Substitutions in a nanobody designed against a viral glutaredoxin

Target, a viral glutaredoxin: MKIEIYGIPEELFKCPGCIAAVDFCKSYSFDYEFIPVLIKDESPIGFRYDIERIDECKTRANKDTRPRQYPQIFVDDKWIGGYQTFKEKYEAGEL

Starting nanobody, numbered sequentially rather than by an antibody scheme: QGQLVESGGGLVQPGGSLRLSCADAGDKSGLFMLAWYRQAPGKERELVARISDSGYPYYADFVKGRFTISRDNAKSTLYLQMNSLKPEDTAMYYCARIELDLDAFYFYAYWGQGTRVTVSA

Every structure here is modelled, and every effect on binding is a prediction rather than a measurement.

Q: Would F107V, in CDR3, leave the nanobody binding any differently from its parent, the starting design?

A: No, predicted binding is essentially unchanged. F107 lies against target F13, L38, F47, R48 and Y49. Valine gives up F13 and L38 but reaches I45, while binder L100 picks up target L38, which may compensate. The parent, always the best design so far, stays.

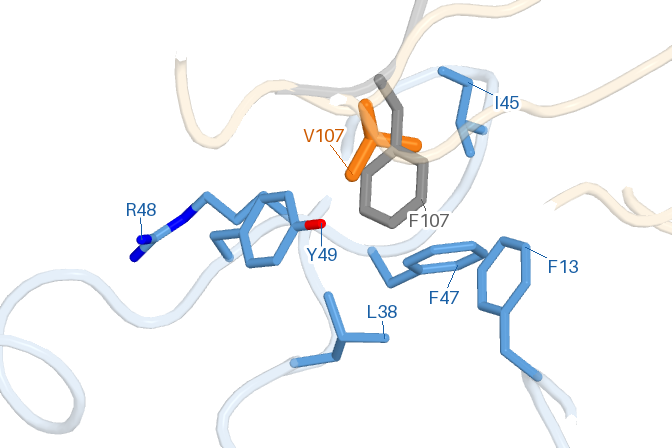
F107V, with the old side chain gray, the new one orange, and target F13, L38, I45, F47, R48 and Y49 blue. These views use one predicted model apiece and draw its polar contacts as dashes; only those that persist from model to model count as bonds in the text.

Q: Does the nanobody bind better with Y58R in CDR2 and Y106F in CDR3?

A: No, it is predicted to bind worse. In the parent, Y58 only grazes target E11, and Y106 only grazes target Y49. The variant cannot be placed reliably on the target, so contacts do not explain the loss. Both substitutions are dropped.

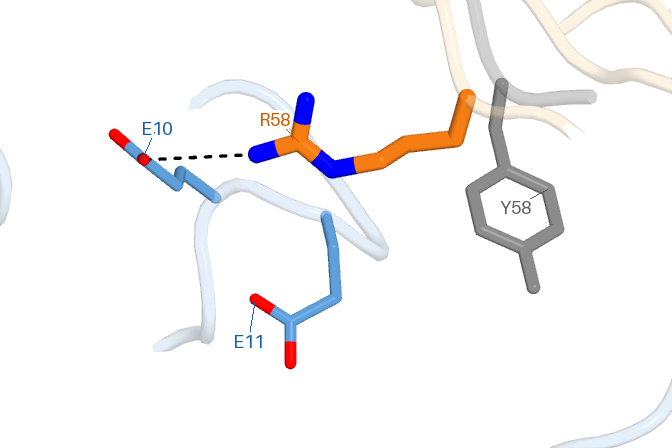
Y58R beside target E10 and E11.

Q: Does F105Q, in CDR3, strengthen the nanobody's hold on the target?

A: No, computed binding gets weaker. F105 nestles among target Y49, I51, I54, R66 and R68, whereas the glutamine variant yields no trustworthy bound arrangement. A flexible polar amide is probably a poor match for the nonpolar surfaces of these residues. The parent keeps F105.

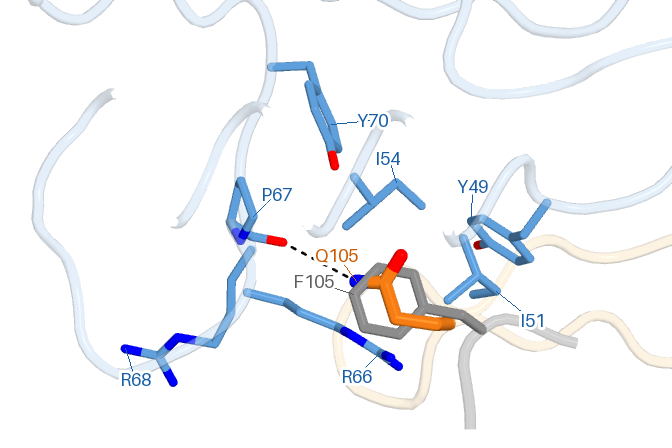
F105Q with target Y49, I51, I54, R66 and R68.

Q: Is F105W likely to improve, impair or maintain binding?

A: It likely maintains binding, as modelled. Tryptophan keeps the phenylalanine's partners and adds target P67. The site appears to have room for a larger ring without rewarding the bulk, and the substitution is not kept.

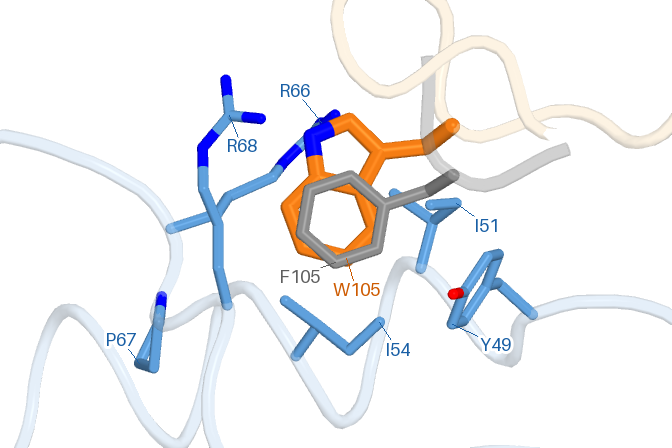
F105W among target Y49, I51, I54, R66, P67 and R68.

Q: Would one anticipate the F105Y variant binding less well than the parent?

A: No, better binding is expected. Tyrosine still rests against target Y49, I54 and R66, and trades I51 and R68 for P67 and Y70. It also hydrogen bonds to the P67 backbone and to Y70. Some contacts shift elsewhere, but the likeliest reason for the gain is that the added hydroxyl finds polar partners while the ring stays packed. This variant becomes the parent.

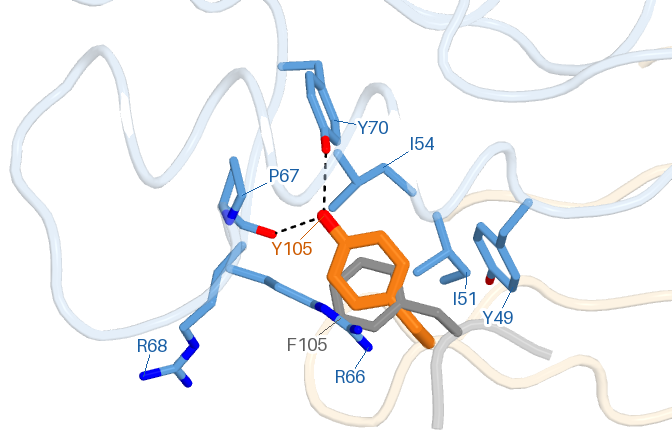
F105Y with target Y49, I54, R66, P67 and Y70.

Q: Would D103Q, in CDR3, make the nanobody bind any differently from the parent?

A: No, the prediction is much the same. D103 forms a salt bridge with target R68, and the neutral glutamine makes no lasting contact. The bridge seems to contribute little, as often happens when water competes for both charges. D103 stays.

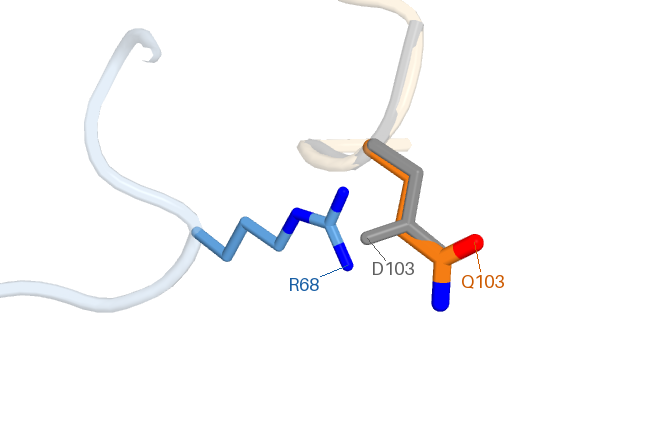
D103Q beside target R68.

Q: Does the nanobody bind better with R50H in CDR2?

A: No, it is predicted to bind about the same. Arginine leans on target F47, whereas histidine touches target L12 and hydrogen bonds to K40. Meanwhile, binder framework residue Y37 loses its packing and hydrogen bond with target P44. Gains and losses may cancel, and R50 is retained.

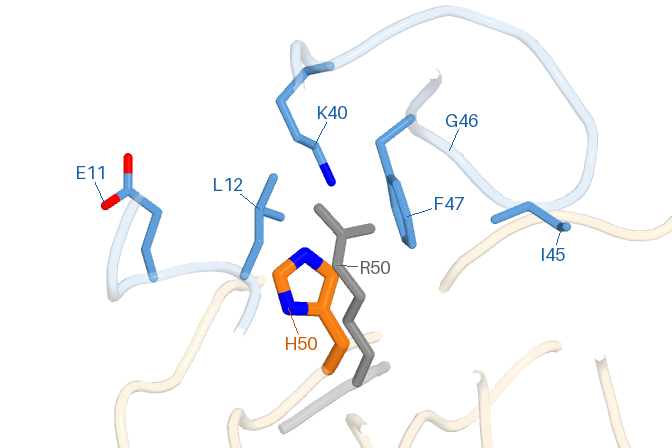
R50H with target L12, K40 and F47.

Q: Do D101N and F107G, both in CDR3, strengthen the hold on the target?

A: No, modelled binding gets far weaker. D101 hardly reaches target Y49, while N101 hydrogen bonds to it through the backbone. F107 covers target L38, I45, F47, R48 and Y49, but glycine merely brushes I45 and Y49. Since valine was tolerated earlier, losing the nonpolar side chain altogether is a plausible cause, though neither substitution is tested alone. Both are discarded.

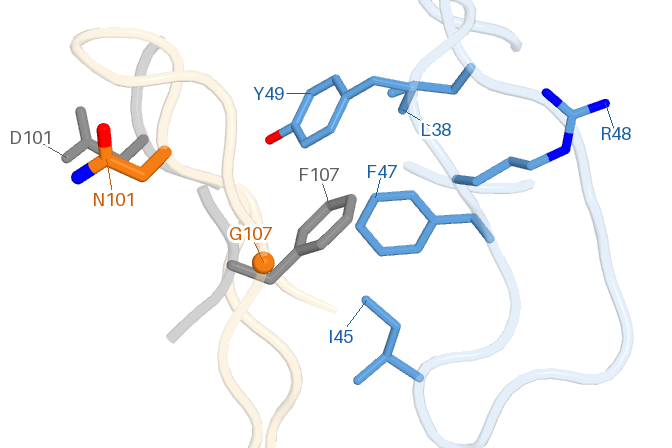
F107G and D101N with target L38, I45, F47, R48 and Y49.

Q: Would you estimate that L31Y, in CDR1, improves, impairs or maintains binding?

A: It likely improves binding, by the prediction. Leucine only skims target I8, F13 and K14. Tyrosine settles against all of them and against C15 too, which suggests that its longer, flat side chain closes a gap over this target loop. Y31 joins Y105 in the new parent.

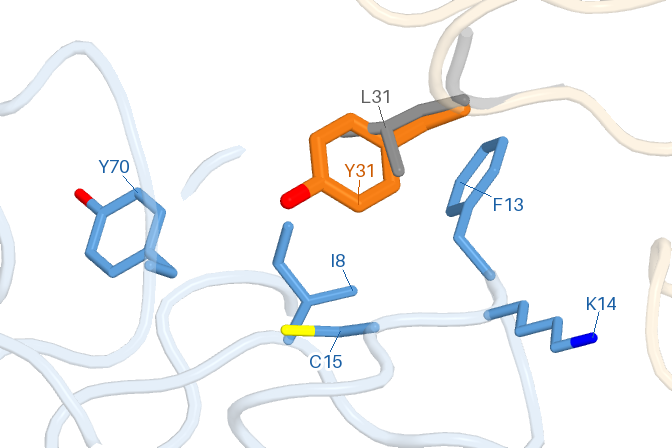
L31Y against target I8, F13, K14 and C15.

Q: Would one anticipate the Y105F variant binding less well than this parent?

A: Yes, far weaker binding is expected. Phenylalanine still meets target Y49, I54 and R66, but the packing against P67 and the hydrogen bonds to P67 and Y70 disappear. Binder Y106 also loses its backbone hydrogen bond to target Y49. Only a hydroxyl has been removed, which supports the idea that it anchors this stretch of CDR3. Y105 stays.

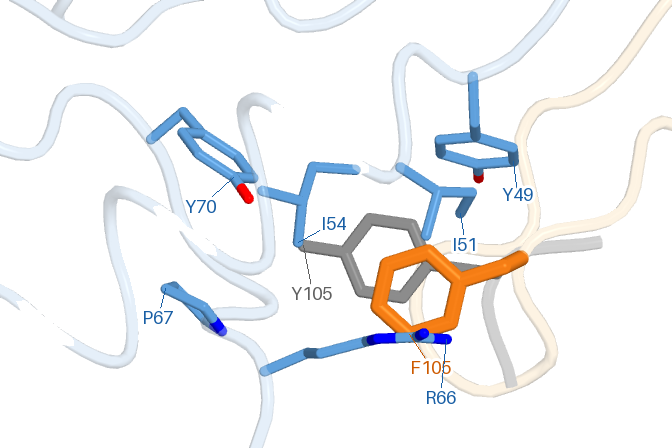
Y105F with target Y49, I54, R66, P67 and Y70.

Q: Would Y56F, in CDR2, leave binding any different from the parent's?

A: No, computed binding is essentially the same. Y56 rests on target E11, and phenylalanine rests on both E10 and E11. This hydroxyl, unlike the one at position 105, appears dispensable. The parent is unchanged.

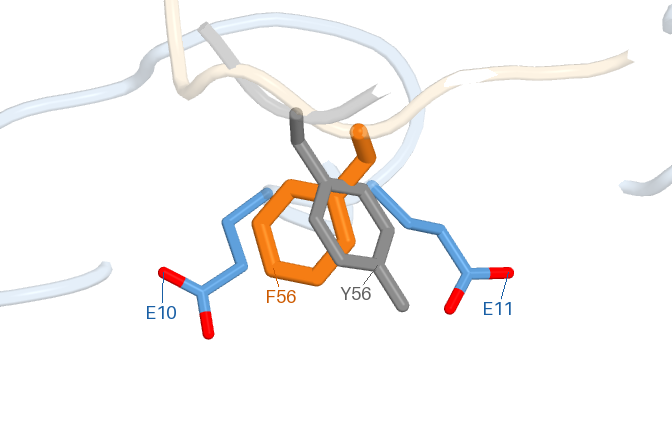
Y56F beside target E10 and E11.

Q: Does the nanobody bind better with Y105L?

A: No, it is predicted to bind worse. Leucine preserves contact with target Y49, I54 and R66, but loses P67 and the hydrogen bond to Y70. Again, nonpolar packing alone seems unable to replace a ring that carries a hydroxyl to its partners. The parent keeps Y105.

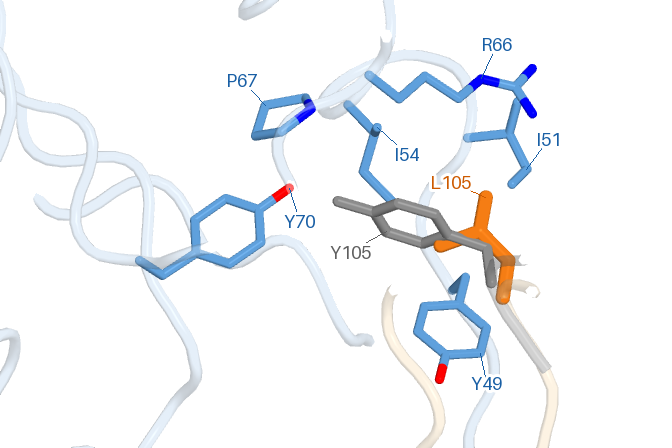
Y105L among target Y49, I54, R66, P67 and Y70.

Q: Does Y56I strengthen the nanobody's grip?

A: No, modelled binding stays roughly where it was. Isoleucine touches target E10 as well as the E11 that tyrosine contacts, so even the aromatic ring appears optional here. Y56 remains.

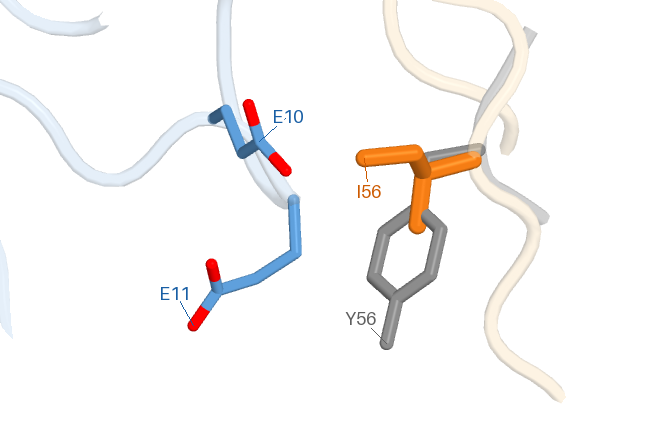
Y56I next to target E10 and E11.

Q: Are M33V in CDR1 and L100F in CDR3 together likely to improve, impair or maintain binding?

A: They are predicted to impair it greatly. M33 spans target L12, F13 and F47, while the shorter valine reaches only F47. At position 100, phenylalanine keeps target F13 and L38 but exchanges Y49 for F47, and the backbone hydrogen bond from binder Y106 to target Y49 is lost. Reduced reach, crowding by the new ring, or both could be responsible. Neither substitution is kept.

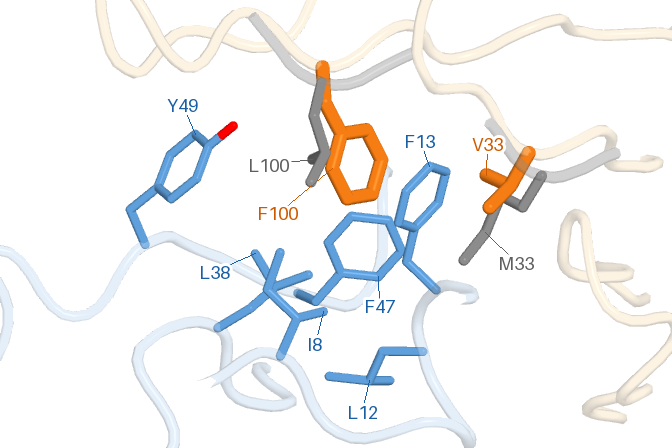
L100F and M33V with target L12, F13, L38, F47 and Y49.

Q: Would one anticipate a variant with Y31L and M33I, both in CDR1, binding less well than the parent?

A: Yes, weaker binding is expected. Leucine keeps target F13 but lets go of I8, K14 and C15, and isoleucine keeps target F13 and F47 but misses L12. Undoing the earlier gain at position 31 could account for the result, so the effect of M33I itself is unknown. The parent stands.

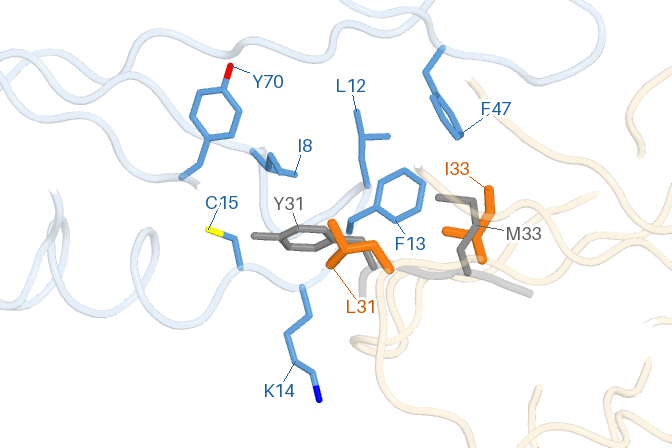
Y31L and M33I with target I8, L12, F13, K14, C15 and F47.

Q: Would Y106G and A109V, both in CDR3, leave the nanobody binding any differently?

A: Yes, it is predicted to bind more strongly. Position 106 hydrogen bonds to target Y49 through its backbone whether it is tyrosine or glycine, and position 109 has no persistent target contact as alanine or valine. The contacts therefore do not explain the gain. A change in the loop's preferred shape is possible, but neither substitution can be credited alone. Both pass into the new parent.

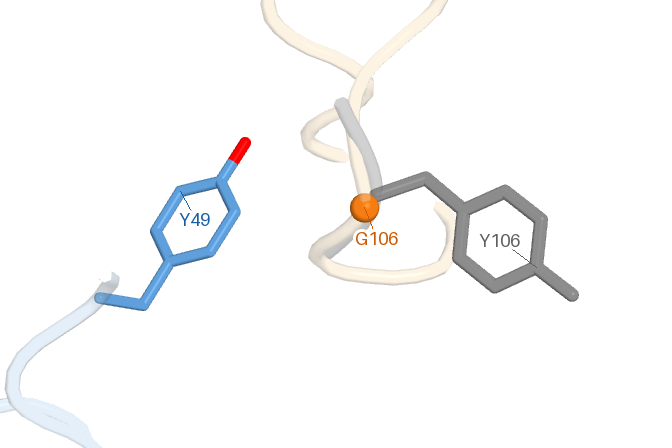
Y106G beside target Y49.

Q: Does the nanobody bind better with F32V in CDR1 and L102W in CDR3?

A: No, computed binding is far worse. Position 32 scarcely meets target F13 before or after. L102 sits against target Y49, R68 and Y70, and tryptophan swaps R68 for I8. Binder L100 and F107 both lose target L38, although CDR2 gains contacts. The bulky ring may displace CDR3, or valine may support CDR1 less well. Both substitutions are dropped.

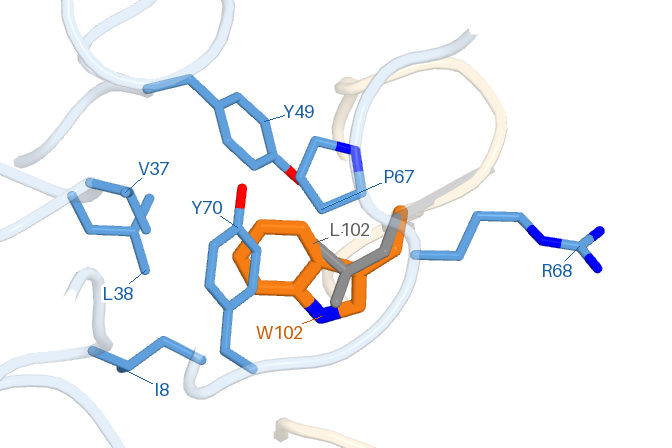
L102W with target I8, L38, Y49, R68 and Y70.

The best design overall carries L31Y, F105Y, Y106G and A109V. It is predicted to bind far better than the starting nanobody, and its interface is modelled with confidence.

Final sequence: QGQLVESGGGLVQPGGSLRLSCADAGDKSGYFMLAWYRQAPGKERELVARISDSGYPYYADFVKGRFTISRDNAKSTLYLQMNSLKPEDTAMYYCARIELDLDAYGFYVYWGQGTRVTVSA

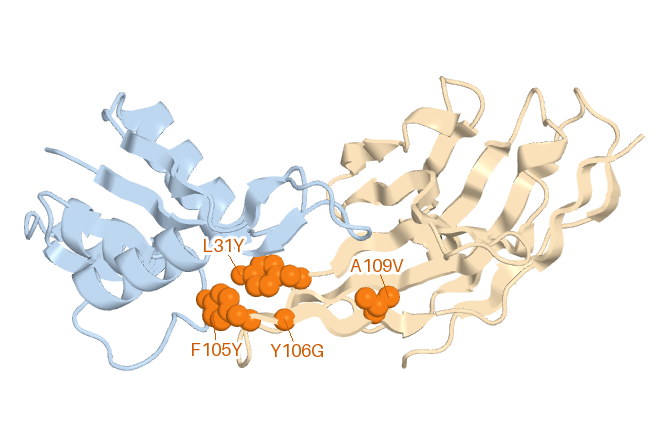
The whole final complex, with the target pale blue, the binder pale orange, and side chains that differ from the start as orange spheres.

Against this target, the predictions favor broad nonpolar packing secured by well-placed hydrogen bonds. The clearest preferences are tyrosine at binder position 105, which packs by target Y49, I54 and R66 while bonding to the P67 backbone and Y70, and tyrosine at position 31, which covers target I8 and F13 through C15. Binder M33, L100, L102 and F107 supply hydrophobic contact around target F13, L38, F47 and Y49, with valine also tolerated at 107. Binder G106 and V109 are favored as a pair.

The predictions are indifferent to the substitutions tried at binder positions 50, 56 and 103. They argue against giving up the tyrosine at 105 and against combining Y58R with Y106F. With less certainty, because the evidence comes from paired substitutions, they also disfavor glycine at 107, shorter branched side chains at 33, and bulky rings in place of the leucines at 100 and 102.